# Substitutions in a minibinder against a bacterial VOC domain protein

A phenylalanine projects from a helix of the target, a bacterial VOC domain-containing protein, and meets two helices of a 79-residue minibinder. Around it lie other aromatic side chains and loops bearing polar and acidic groups.

Target sequence: MANKMVFINLPVTDIKRATSFYEALGFVKNEEFSNETSSGMVWSESIWLMLLEHAFYQQFLNGRSIADTKKTSGALIAFSFDTPEEAKNFAKIAEENGGQSFQVDMGIPEDMMVGYEIVDPDGNQIESAWMKGY

Starting binder: SKEERLAEIIELIKQAEEAVAAGEDIDVEELTKLAQQLNNILTEAAKSGEPPTETEREGLSLLQQLFPLIAELEIKQSQ

This is the structural model for those sequences.
């Protein structure tokens, strides 16, 4: 049949701001799976982010709370790139569009791996990564 | 009513899913429209802040399965 797919849901407080942020990073909004409070954001045929405003996100939690990303972290979502420059540019675009970025010293030489931590305007954390092996 | 409309949409989607599982041709555009309607009803209902009804919970579970299914069907049509 078809390849397996992943849809990663992220809670956001302002759907227009969040959608614009991920569009700037190269995600494509799928209009058919989007409305005024949710956006389907395509990275590839098999990898999507779903941006959900809190009221809707909460409906899936069966009484549990949305994580407070100012104080806690629940996931690091890494996107791979073909070059270190692409990984760096991804982080630069994030900072230009209301996000934050930083690097963590993992003790791995830069000619083997380059990566950036990225925090979106809602506190969700993603990563850009390049690893030598191509 | 919203509840009756929601139940009707859920039933139509379940019928389409059964047809897909049985290997029957289905109208992917029609299924996509049903998914959009389901999404819109559920996101609007969520604005109240009240816990979902049983029908709304069924709709939420179905919606999560539906997006991957439609995306897969659209990929097959493009190949």

All structures and binding changes here are computed, and none has been checked by measurement. Each variant is compared with the template, meaning the best design so far. Substitutions are always in the binder.

1. If you try T43F+L60F+F67Y, what binding prediction do you anticipate? Result: A large decline. In the template, binder Thr43 hydrogen-bonds to target Asn35 and touches Phe56, binder Leu60 rests against target Phe56, Gln59 and Phe60, and binder Phe67 meets target Phe33 and Met50. With all three enlarged, the binder cannot be placed reliably. Crowding is plausible, but no single substitution can be blamed.

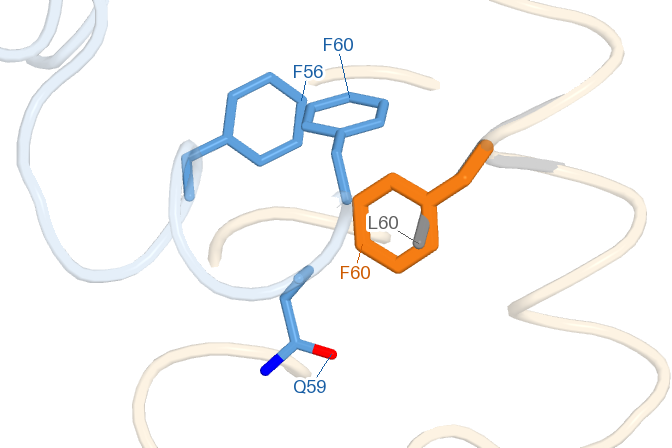
L60F beside target Phe56, Gln59 and Phe60, with the old side chain gray, the new one orange and target residues blue. Each close-up shows one of several predicted models, with close polar atoms joined by dashes; a bond that most other predictions lack is treated as absent in the text.

2. What happens to predicted binding with N40Y+E74W? Result: It gets much weaker. Binder Asn40 hydrogen-bonds to target Asn35 in the template, while binder Glu74 lies near the similarly charged target Glu32. The variant gives no dependable complex, so a poor fit of large rings against this polar loop is only an inference.

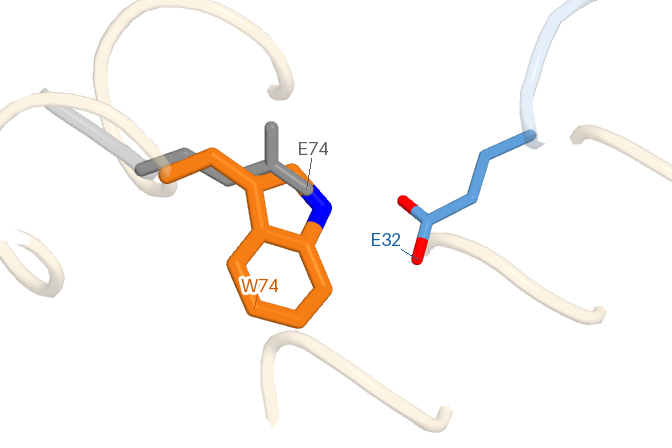
E74W near target Glu32.

3. Is L12I+E24D+E72Q predicted to raise affinity? Result: Yes, and all three substitutions enter the template. Binder positions 12 and 24 make no lasting target contact before or after. In helix 3, Glu72 only grazes target Ala2 and Met5, whereas Gln72 hydrogen-bonds to the backbone of target Asn3, making it the likeliest contributor.

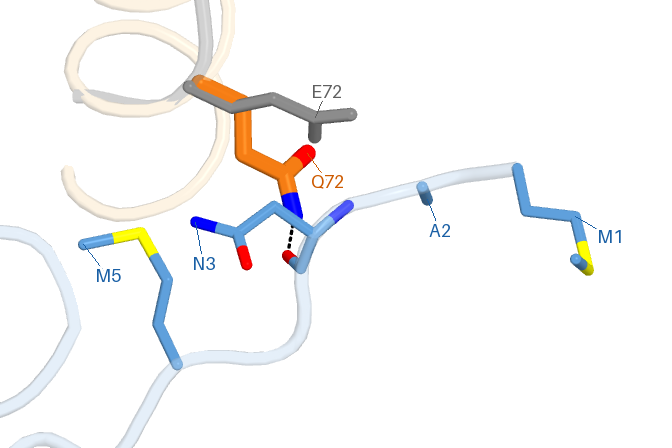
E72Q with target Met1, Ala2, Asn3 and Met5.

4. What would you expect Q72E to do to binding? Result: A predicted decline, so Gln72 stays. Glutamate touches target Ala2 but loses the hydrogen bond to the Asn3 backbone. This reversal isolates position 72. The amide may be preferred because it can donate a hydrogen bond, which a charged carboxylate cannot.

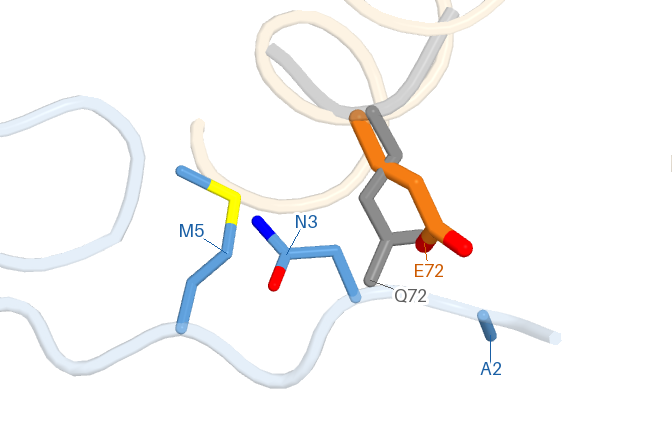
Q72E with target Ala2, Asn3 and Met5.

5. How does modelled binding respond to E50L+L63F? Result: It weakens greatly. Binder loop residue 50 loses its backbone hydrogen bond to target Gln59. In helix 3, Leu63 brushes target Phe56, but Phe63 finds no steady partner, and binder Ile75 also loses contact with target Glu45. These scattered losses suggest that the binder shifts.

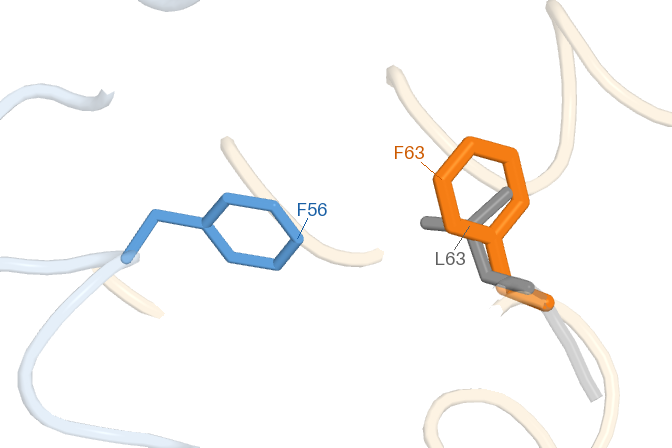
L63F near target Phe56.

6. Does A46D+Q72L give a computed gain in affinity? Result: No, a large loss. Binder Ala46, in helix 2, normally nestles against target Ala55, Phe56 and Gln59, and the variant has no trustworthy bound arrangement. Aspartate may bring charge into a largely nonpolar spot, while leucine cannot make the side-chain hydrogen bonds of binder Gln72.

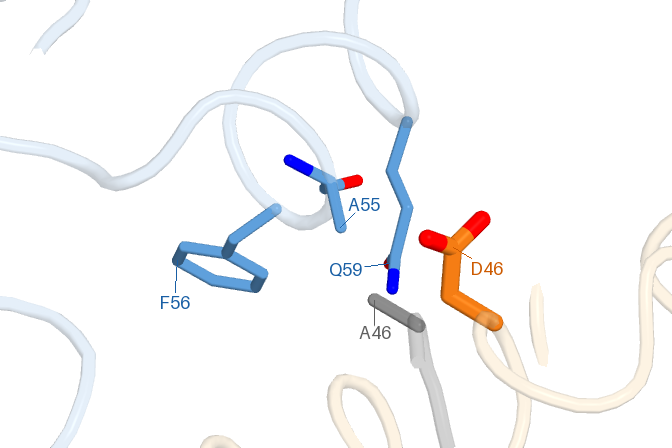
A46D with target Ala55, Phe56 and Gln59.

7. If you put L60K in the binder, what prediction do you anticipate? Result: A steep decline in binding. Leu60, in helix 3, lies against target Phe56, Gln59 and Phe60, and with lysine no convincing complex emerges. This substitution acts alone, suggesting that the aromatic patch tolerates a charged group poorly.

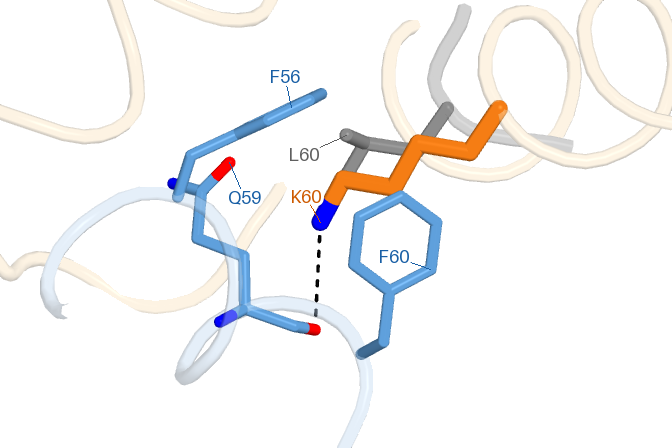
L60K with target Phe56, Gln59 and Phe60.

8. What happens to computed binding with A46L+I70E+Q72D? Result: It gets far weaker. The binder's placement becomes uncertain, so only the old contacts offer clues. Leucine may overfill the space of binder Ala46, glutamate replaces the nonpolar Ile70 that meets target Phe33, and aspartate removes the amide that bonds to target Asn3.

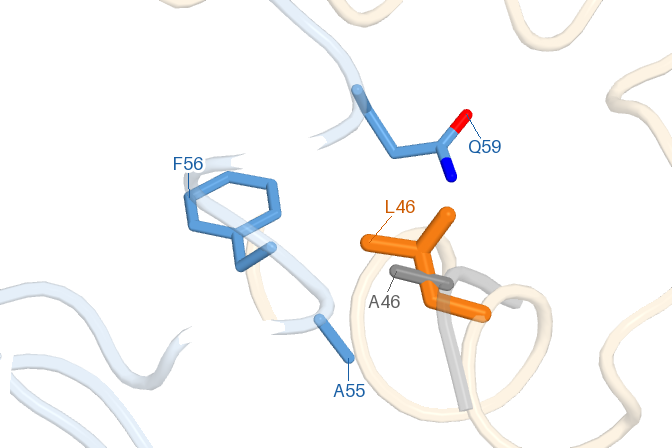
A46L with target Ala55, Phe56 and Gln59.

9. Is E74S a gain-of-affinity substitution? Result: No, predicted affinity falls. Binder Glu74, in helix 3, sits near target Glu32, whereas Ser74 has no persistent target contact. Removing one of two neighboring negative charges should ease repulsion, so the contacts do not explain this decline.

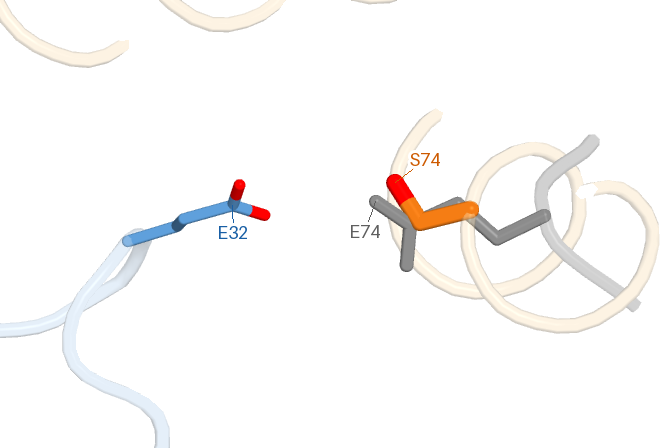
E74S near target Glu32.

10. What outcome would you anticipate from L42S+E50Q+F67Y? Result: A large decline in predicted binding. Binder Ser42 contacts target Phe56, which Leu42 only skims, and Gln50 keeps the backbone bond to target Gln59. Binder Tyr67 retains target Phe33 and Met50 and adds Phe7. These contacts do not explain the loss, although burying new hydroxyl groups against nonpolar residues could be costly.

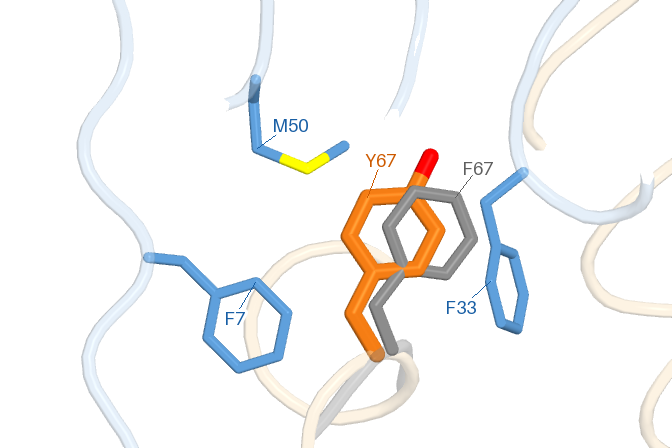
F67Y with target Phe7, Phe33 and Met50.

11. What happens to predicted binding if we go with Q64S+I75Y? Result: It is roughly unchanged, and the template stays. Ser64 gives up the contact of Gln64 with target Phe60, while Tyr75 meets target Glu45 as Ile75 does. Both helix 3 positions may be tolerant, or the effects may cancel.

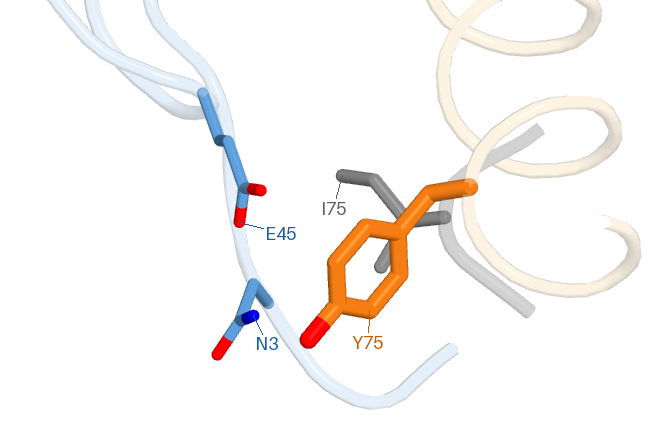
I75Y with target Asn3 and Glu45.

12. Is N39L expected to increase affinity? Result: Yes, and Leu39 joins the template. In helix 2, Asn39 makes only glancing contact with target Phe33, Asn35, Ser38 and Phe56. Leucine settles against target Ser34, Asn35 and Phe56. Similar in size but nonpolar, it probably fills the space beside the aromatic ring without the cost of stripping water from an amide.

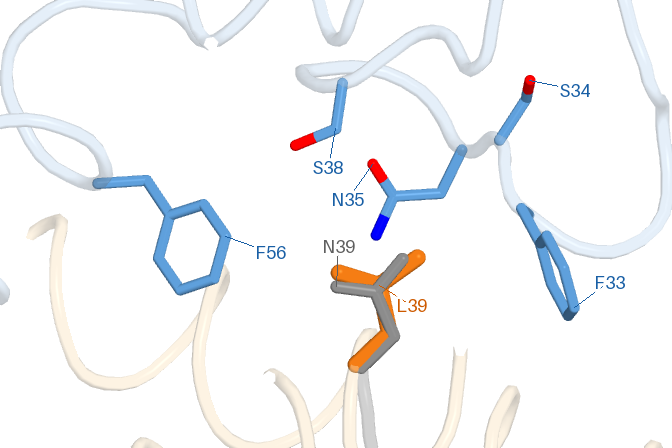
N39L with target Phe33, Ser34, Asn35, Ser38 and Phe56.

13. If you try T43S+L60F+E74I, what do you expect? Result: A sharp decline in modelled binding. Binder Ser43 keeps the bond to target Asn35 but loses Phe56. Binder Phe60 retains leucine's partners, Ile74 meets target Phe33, and binder Leu63 now rests on target Phe56. However, binder Glu50 and Pro52 both lose target Gln59, perhaps because the larger ring displaces their loop. New contacts need not make up for lost ones.

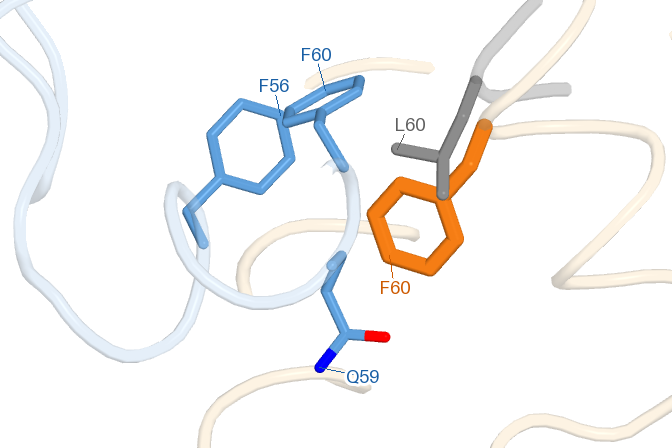
L60F with target Phe56, Gln59 and Phe60.

14. How does predicted binding change with L39Q+A46L+I70L? Result: It becomes much weaker. No reliable complex is obtained. Glutamine restores polarity where binder Leu39 meets target Phe56, and Leu70 reshapes the side chain facing target Phe33. A46L again accompanies a large loss, consistent with a tight space, though it is not tested alone.

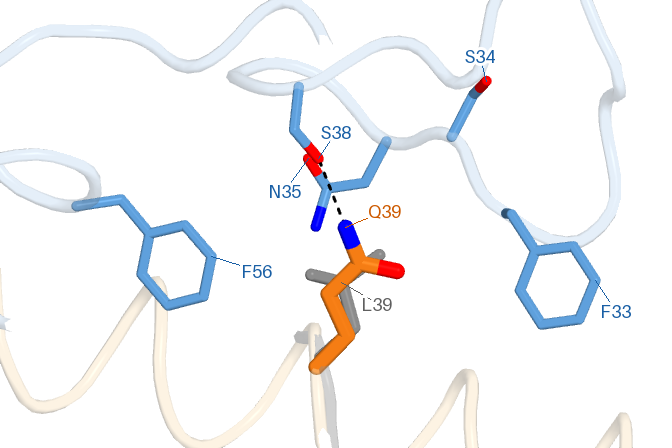
L39Q with target Phe33, Ser34, Asn35, Ser38 and Phe56.

15. Does Q36H+T43L+E74N raise computed affinity? Result: No, it lowers it greatly. In the template, binder Gln36 hydrogen-bonds to the backbone of target Glu31 and Glu32, binder Thr43 bonds to target Asn35, and binder Glu74 lies near target Glu32. The variant's position is unresolved. Leucine lacks threonine's hydroxyl and histidine may not match glutamine's reach, so helix 2 may lose polar anchors.

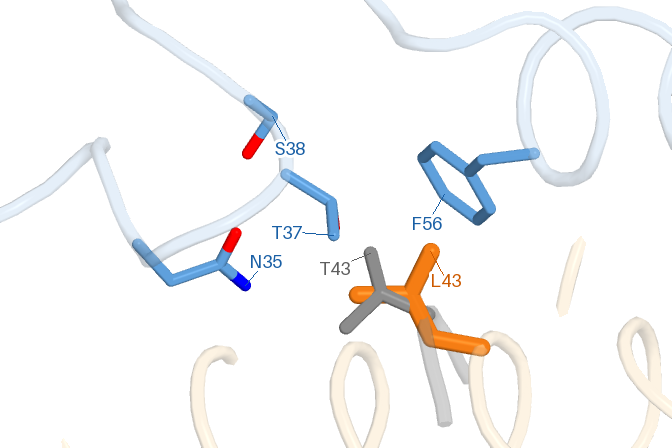
T43L with target Asn35, Thr37, Ser38 and Phe56.

16. What binding prediction would you anticipate for I10A+E74K? Result: An improvement, and both substitutions are kept. Position 10, in helix 1, has no steady target contact either way. Binder Lys74 replaces a like-charge pairing with a salt bridge to target Glu32. That attraction is the probable cause, since merely removing the charge with serine does not help, but I10A could also contribute.

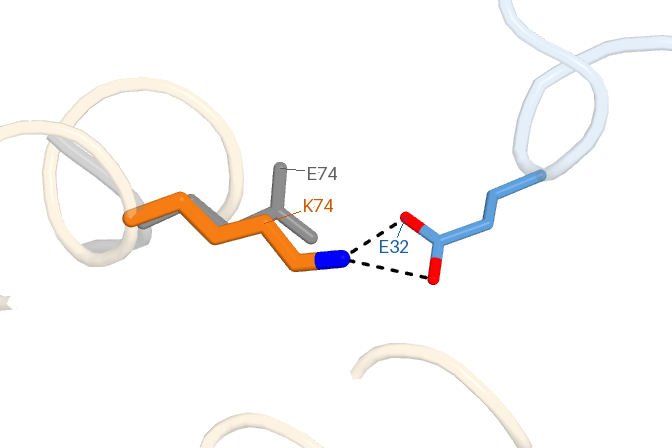
E74K near target Glu32.

The best design overall carries I10A+L12I+E24D+N39L+E72Q+E74K and is predicted to bind far better than the starting binder.

Final binder: SKEERLAEIAEIIKQAEEAVAAGDDIDVEELTKLAQQLLNILTEAAKSGEPPTETEREGLSLLQQLFPLIAQLKIKQSQ

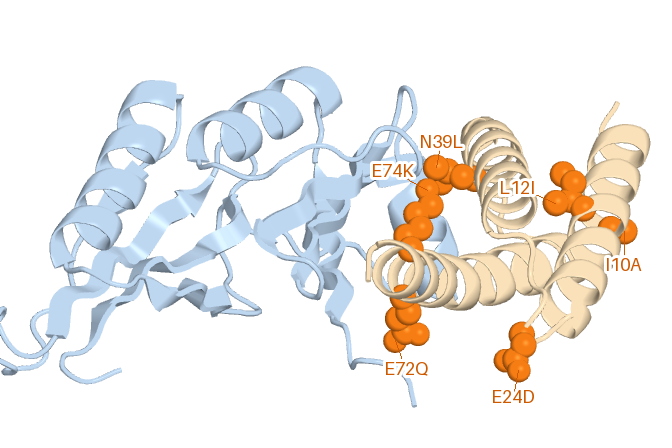
The final complex, with the target pale blue, the binder pale orange and side chains that differ from the start shown as orange spheres.

For this target, the predictions favor a close nonpolar fit around its Phe56, supplied by binder Leu39, Leu60 and a small Ala46. Binder Phe67 covers target Phe7, Phe33 and Met50, with binder Ile70 alongside. Single substitutions support leucine at 39 and 60, whereas the evidence at 46, 67 and 70 comes from combinations.

Around this core, the favored design offers matched polar partners: binder Gln36 for the target Glu32 backbone, Asn40 and Thr43 for target Asn35, the Glu50 backbone for target Gln59, Gln72 for the target Asn3 backbone, and a positive Lys74 for target Glu32. The predictions disfavor lysine at binder position 60, glutamate at 72 and serine at 74. More tentatively, they argue against extra bulk at 43, 46, 60 or 63, acids at 46 or 70, and tyrosine at 67.